# An antibody Fv against an Activator of Hsp90 ATPase homolog 1-like protein

A lysine projects from a helix of the target, the Activator of Hsp90 ATPase homolog 1-like protein of Streptomyces, and meets both the heavy chain (HC) and light chain (LC) of an antibody Fv. All structures and binding outcomes here are computed, not measured.

Target sequence: MSLNQFETVTPEGFSLPKAAVKLVNTAALAGWSTGWQWDEDSGGSPFVTVHVADRDTREYFKYTWHSRDTGTLRLRSKLHQAQAGAPWTDGPSVQAAMFRTREVADQRS

Starting Fv: VH: QVQLQESGAGLVKPSETLSLTCGVAGGSISDYNWSWIRQPPGKGLEWIGEINSSGSPNYNPSLKSRVTISVDTSKSQFSLKLSSVTAADTAVYYCARQGDPDDAGSYFEYWGQGTLVTVSS VL: DIQMTQSPSILSASVGDRVTITCRASYSIIGGLAWYQQKPGKAPTLVIYDASKLQSGVPSRFSGTESGTEFTLTISSLQPDDFATYYCQQYLLFPFTFGQGTKLEIK

Computed backbone of the complex, before any changes:
Amino acid sequence: MSLNQFETVTPEGFSLPKAAVKLVNTAALAGWSTGWQWDEDSGGSPFVTVHVADRDTREYFKYTWHSRDTGTLRLRSKLHQAQAGAPWTDGPSVQAAMFRTREVADQRS
Amino acid sequence: QVQLQESGAGLVKPSETLSLTCGVAGGSISDYNWSWIRQPPGKGLEWIGEINSSGSPNYNPSLKSRVTISVDTSKSQFSLKLSSVTAADTAVYYCARQGDPDDAGSYFEYWGQGTLVTVSS
Amino acid sequence: DIQMTQSPSILSASVGDRVTITCRASYSIIGGLAWYQQKPGKAPTLVIYDASKLQSGVPSRFSGTESGTEFTLTISSLQPDDFATYYCQQYLLFPFTFGQGTKLEIK
């Protein structure tokens, strides 16, 4: 199964948060599309957004870690879209998103 | 510092229900997931299940048909019921607080002291 | 279920030795692993989380590494207080599972 991934230049001194790595790995093994994107806010502080989406329904989790105010990455945004075209709502914990991807995969097997 | 304390009957008859309560002091019950783990004497550890602050449990499939975990946020307590016990359920039972669910931190950061429950006639 | 296999089951070593305990997962669990220390009659205590992060209050002689499905706990200079049974635990997928334990004995 091919995974859609995109990646921008990783800022010097940063790496993906451990929670992001766990989410990406779990979602990819469950057959979801995964990717992440680094960017900077207007003050030059790095942040990274992780995207995981179901290939069929486009159920979607979007999680952002920011370095603003602390100099280290902290989870600042958790968003969920129940399917393509649905509104974005508050997302669950990273752990719950991981388990959701497994749950969907198990239902299809 | 979060402190956890198990309580309940230490002796349970076969076929009856094991019932334990974990009291939580020194921290908010609402922000974390809470687990029960057991250890038969001289043996290894087994995760029984967890509950989040909204009352949604997850159980080890090996025990799911017999297990109920619940939370009472007003009393800062969560509980375990295990029905239809046999001698194989004799163990030290621990309650534990997990790490931050936003970090996918489902390791057991703080443990109660444990309580032995013996299943015997 | 993800099986966690520890080796060795019993490890004998002298004070001052470098000691390594290994945990192998049946599935890739990248970073979703913790190590616990348990002394007789006591509850386990967290030593390492996220494969390599030291819990607050744990001596710096403890460290953890991961490579593929293999995880190690290392004590760089064994002390008398380190007598215990050590367990690994995965927390990537339900059910959360533990290794069978490694009893560390000091001679």

Numbering is sequential along each chain. Binder residues are marked HC or LC, and unmarked residues are the target's. Each step is compared with the parent sequence, the best design up to that point.

## The CDR-H3 loop and the neighbouring light-chain loops

Incorporating phenylalanine in place of HC Asp102 is predicted to reduce affinity sharply. The aspartate lies against Leu75, Lys78 and Ser93 and forms a salt bridge with Lys78, whereas the variant has no reliable pose. A bulky, neutral ring cannot pair with that charge, which probably contributes to the loss.

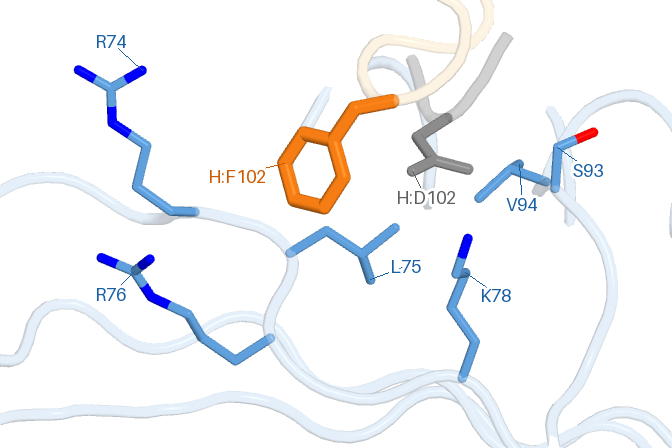
Phenylalanine (orange) in place of HC Asp102 (gray), overlaid on the parent pose, with target Leu75, Lys78 and Ser93 in blue. Throughout, dashed lines are the polar contacts of just the one model drawn; the discussion ignores those that don't recur across predictions.

With alanine in place of LC Ser28 and valine in place of LC Leu92, predicted binding is essentially unaffected. The serine only grazes Asn25, while the alanine hydrogen-bonds to it through the backbone. The shorter valine gives up leucine's packing against Lys22 and merely brushes Thr26 and Met98. A gain may offset a loss, and neither change is kept.

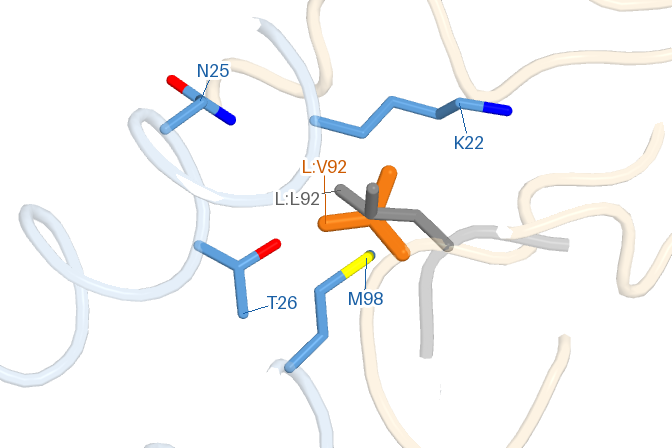
Valine in place of LC Leu92, near target Lys22, Thr26 and Met98.

The variant with aspartate in place of HC Ala104 and isoleucine in place of LC Leu92 is expected to be far less able to bind. In the parent sequence both positions touch Lys22, and the alanine also rests against Gln95 and Met98. The variant cannot be placed with confidence. Burying a charge beside methionine could be costly, but this step does not separate the changes.

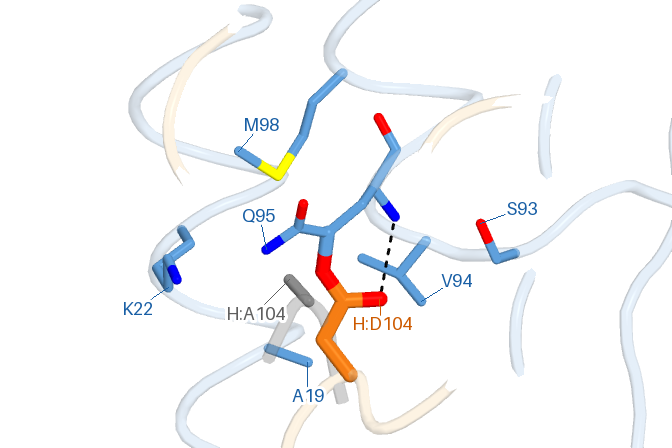
Aspartate in place of HC Ala104, among target Lys22, Gln95 and Met98.

Taken alone, glycine in place of HC Ala104 is predicted to make binding much weaker than in the parent sequence. No dependable pose emerges. Glycine could in principle keep the backbone hydrogen bond to Lys22, so the likelier causes are a floppier loop and removal of the methyl group nestled among Lys22, Gln95 and Met98.

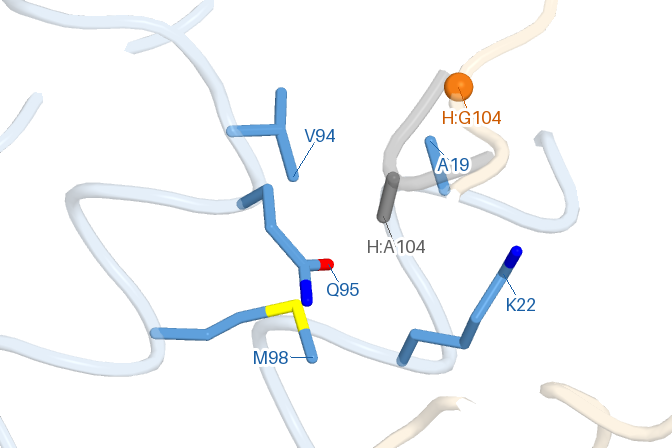
Glycine in place of HC Ala104, overlaid on the parent pose beside target Lys22, Gln95 and Met98.

Incorporating glycine in place of HC Asp103 greatly reduces computed affinity. The aspartate hydrogen-bonds to Lys22 through its backbone, and the variant has no settled pose. Side-chain contacts do not explain the result, although glycine may loosen the loop shape that presents this backbone.

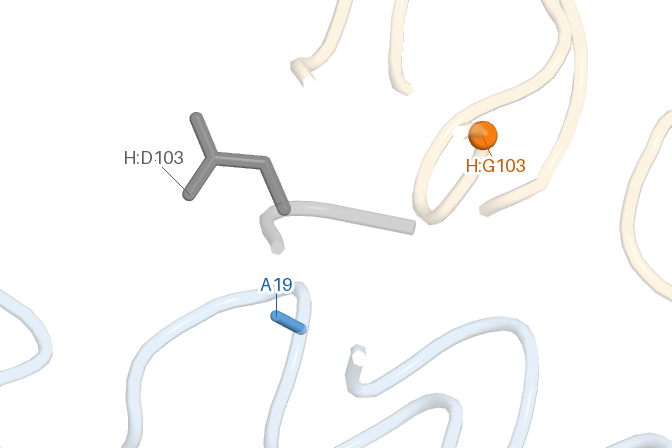
Glycine in place of HC Asp103, overlaid on the parent pose near target Ala19.

With tyrosine in place of HC Ala104, modelled binding is far worse. The alanine fits between the helix bearing Lys22 and the helix bearing Gln95 and Met98, and no convincing complex is found with tyrosine. The space probably accommodates a methyl group but not a phenol ring.

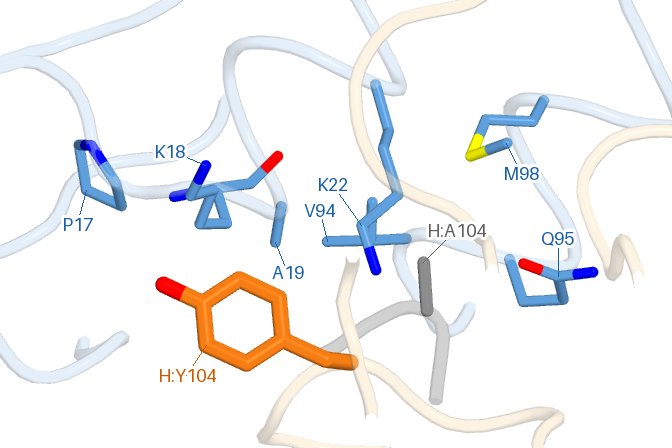
Tyrosine in place of HC Ala104, overlaid on the parent pose among target Ala19, Lys22, Gln95 and Met98.

Leucine in place of HC Ser106, together with lysine in place of LC Ile30, is expected to leave the Fv much less able to bind. The serine hydrogen-bonds to Gln95 and the isoleucine leans on Val21, while the variant's placement is uncertain. Leucine lacks the hydroxyl, and lysine brings charge to a hydrophobic contact, so either could be responsible.

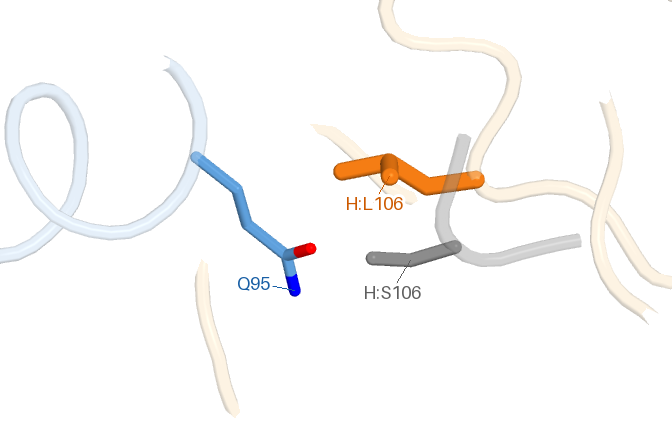
Leucine in place of HC Ser106, beside target Gln95.

## CDR-L1 and CDR-L3 along the target helices

On its own, phenylalanine in place of LC Tyr27 is predicted to weaken binding. The tyrosine makes no lasting contact with the target, yet removing its hydroxyl leaves the pose unresolved. The contacts offer no explanation.

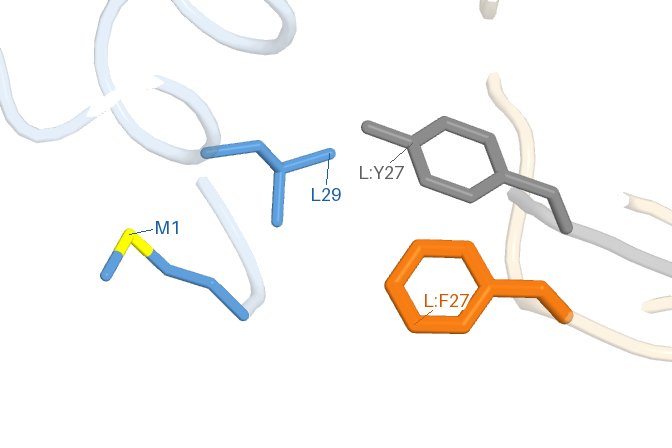
Phenylalanine in place of LC Tyr27, with target Met1 and Leu29.

Incorporating arginine in place of LC Phe94 is expected to reduce affinity. The original ring lies against Phe99, as does LC Phe96, and the variant yields no trustworthy pose. A long, charged side chain is plausibly a poor match for this nonpolar patch.

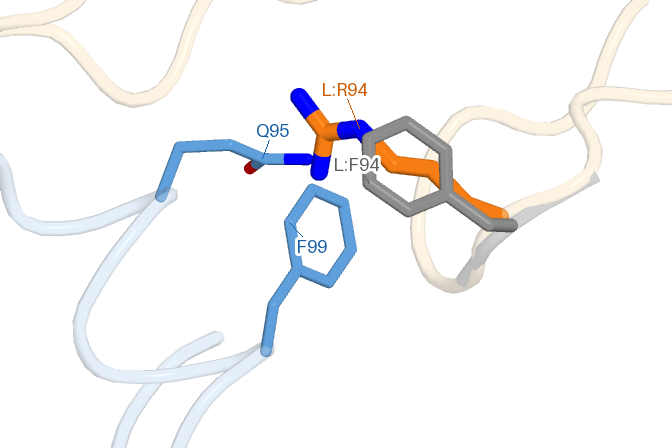
Arginine in place of LC Phe94, overlaid on the parent pose near target Gln95 and Phe99.

With proline in place of LC Phe94, predicted binding is better, and the change enters the parent sequence. Proline keeps the contact with Phe99, and HC Asn33 gains a hydrogen bond to Gln95. The position therefore seems to need nonpolar surface but not an aromatic ring. Proline's compact ring supplies that surface and may also stiffen CDR-L3.

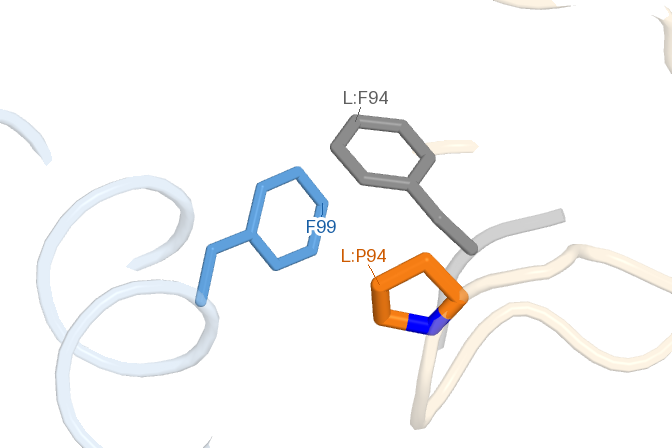
Proline in place of LC Phe94, beside target Phe99.

The variant with tyrosine in place of LC Gly32 is expected to bind about as well as the parent sequence, and is not retained. Where glycine scarcely reaches Lys22, tyrosine presses against Lys18 and Lys22 and hydrogen-bonds to the backbone of Lys18 and Ala19. The pose also shifts: HC Asn33 settles against Gln95, HC Ala104 meets Ala19, and HC Ser106 hydrogen-bonds to Lys22. In exchange, Lys22 loses its salt bridge with LC Asp50 and its hydrogen bond with the HC Asp103 backbone, and HC Ala104 leaves Met98. The new contacts apparently only compensate for those displaced.

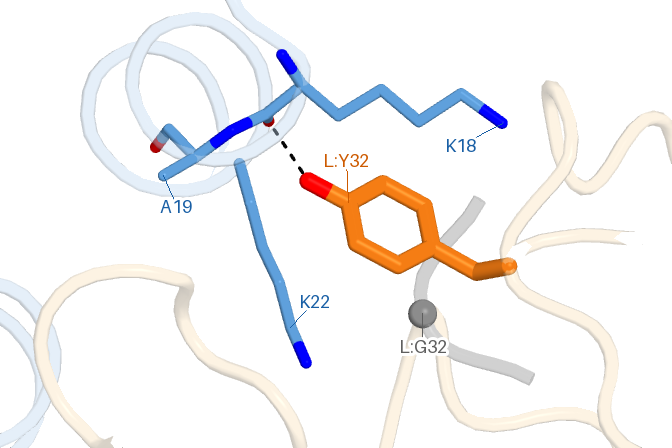
Tyrosine in place of LC Gly32, with target Lys18, Ala19 and Lys22.

Taken alone, isoleucine in place of LC Leu92 is predicted to tighten binding, and it is carried forward. Isoleucine still touches Lys22 and now also reaches Met98. Elsewhere LC Ser28 gains a hydrogen bond to Asn25, while HC Asn33 loses its bond to Gln95. Branching near the backbone may suit this site when the side chain is longer than valine's. The result also points to aspartate at HC position 104 as the cause of the earlier paired loss, although the parent sequence has since changed.

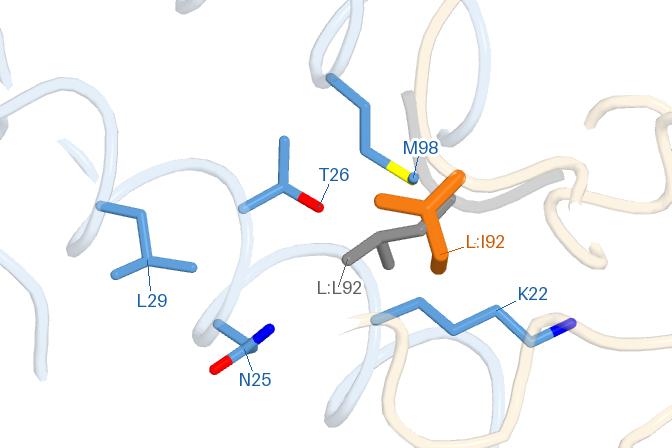
Isoleucine in place of LC Leu92, among target Lys22, Asn25, Thr26 and Met98.

## The CDR-H3 tip and the target lysines

Incorporating phenylalanine in place of HC Ala104 lowers predicted affinity steeply. The alanine holds its backbone hydrogen bond to Lys22 and fits against Lys22 and Met98, whereas the variant has no credible pose. Since phenylalanine fares like tyrosine, ring size is a likelier obstacle than the hydroxyl.

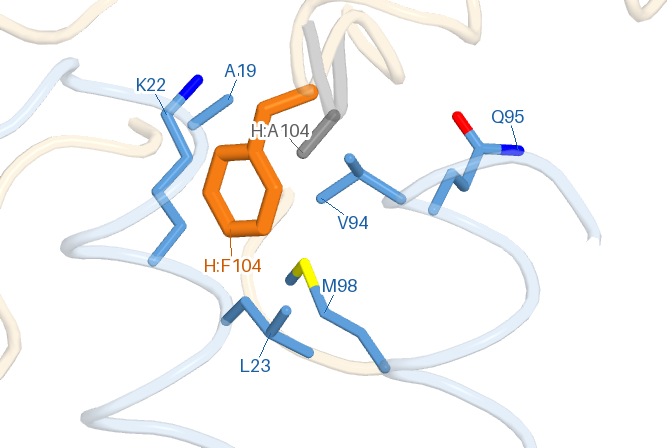
Phenylalanine in place of HC Ala104, overlaid on the parent pose among target Ala19, Lys22 and Met98.

With valine in place of HC Asp102 and tryptophan in place of LC Gly31, computed binding is far worse. The Fv again cannot be positioned reliably. Valine, like phenylalanine earlier, cannot form the salt bridge with Lys78, and tryptophan adds considerable bulk where glycine just skims Lys22. The loss is consistent with a need for the carboxylate, but crowding by tryptophan could also account for it.

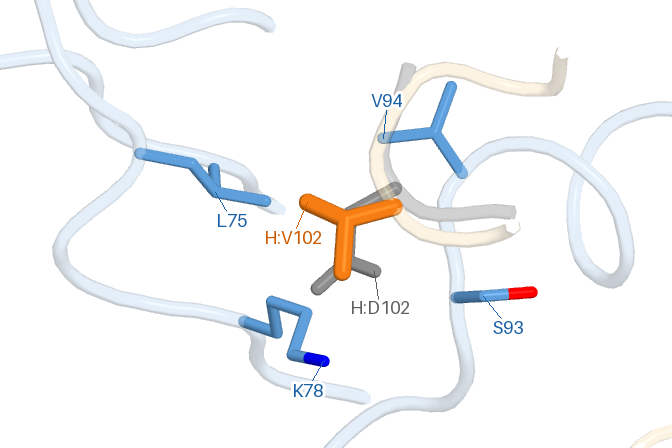
Valine in place of HC Asp102, overlaid on the parent pose beside target Leu75, Lys78 and Ser93.

## CDR-H2 and CDR-L3 around Phe99 and Arg102

Threonine in place of HC Glu50, together with asparagine in place of LC Leu93, is expected to leave the Fv better able to bind, and both changes are kept. The glutamate lightly touches Gln95 and Phe99, and the threonine only brushes Gln95. Where leucine rests against Arg102, asparagine hydrogen-bonds to it and contacts Leu29.

Nearby, HC Trp47 and HC Asn58 close onto Phe99, and HC Asn33 regains its hydrogen bond to Gln95. HC Pro101 loses packing against Ser93 and Gln95, and LC Ser28 loses its bond to Asn25. An amide is a natural partner for arginine, and the smaller, neutral threonine may let Phe99 sit closer, but neither change can be credited separately.

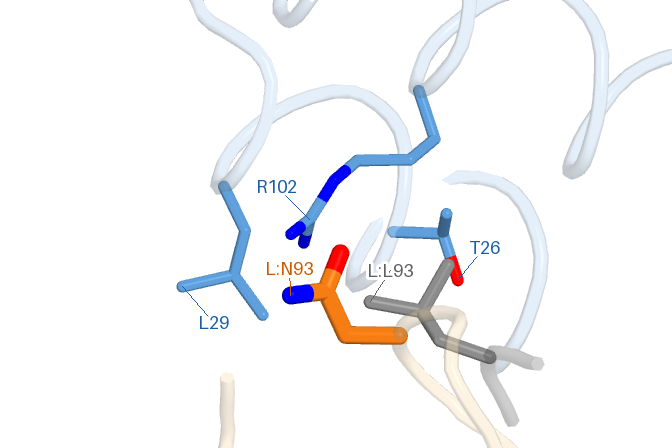
Asparagine in place of LC Leu93, with target Thr26, Leu29 and Arg102.

## The interface as a whole

The best design combines HC Thr50 with LC Ile92, LC Asn93 and LC Pro94, and its predicted binding is far better than that of the starting Fv.

Its sequence is: VH: QVQLQESGAGLVKPSETLSLTCGVAGGSISDYNWSWIRQPPGKGLEWIGTINSSGSPNYNPSLKSRVTISVDTSKSQFSLKLSSVTAADTAVYYCARQGDPDDAGSYFEYWGQGTLVTVSS VL: DIQMTQSPSILSASVGDRVTITCRASYSIIGGLAWYQQKPGKAPTLVIYDASKLQSGVPSRFSGTESGTEFTLTISSLQPDDFATYYCQQYINPPFTFGQGTKLEIK

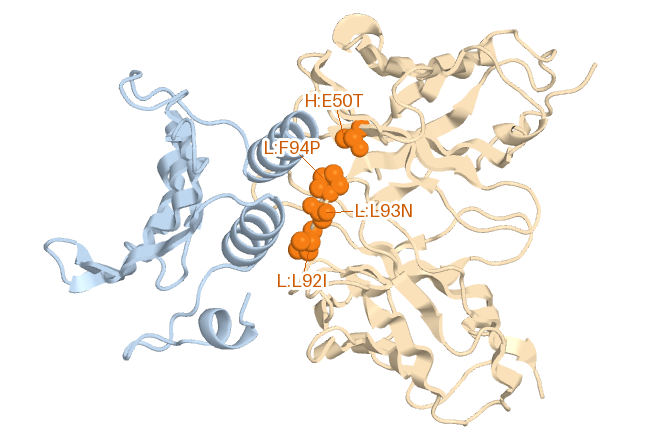
The whole final complex, with the target pale blue, the Fv pale orange and side chains that differ from the start as orange spheres.

The predictions favor a binder that surrounds Lys22 and offers polar partners to Lys78 and Gln95. Lys22 pairs with an acidic side chain at LC Asp50, hydrogen-bonds to the backbone of HC Asp103 and HC Ala104, and lies against LC Tyr91 and LC Ile92. Lys78 takes the carboxylate of HC Asp102. Gln95 hydrogen-bonds to HC Asn33, HC Gln98, HC Ser106 and the backbone of HC Pro101.

Around these polar contacts, fit appears to matter more than bulk. The preferred residues are alanine at HC position 104, a branched hydrophobic isoleucine at LC position 92, and a compact proline at LC position 94, which joins LC Phe96 and HC Trp47 around Phe99. LC Ile30 covers the nonpolar patch of Met1, Leu3, Phe6 and Val21. An amide facing Arg102 from LC position 93 is favored in combination with threonine at HC position 50.

The predictions disfavor glycine at HC positions 103 and 104, aromatic rings and probably charge at HC position 104, hydrophobic replacements for HC Asp102, arginine at LC position 94, and removal of the LC Tyr27 hydroxyl. Added contacts bring no expected benefit when they displace the existing network around Lys22.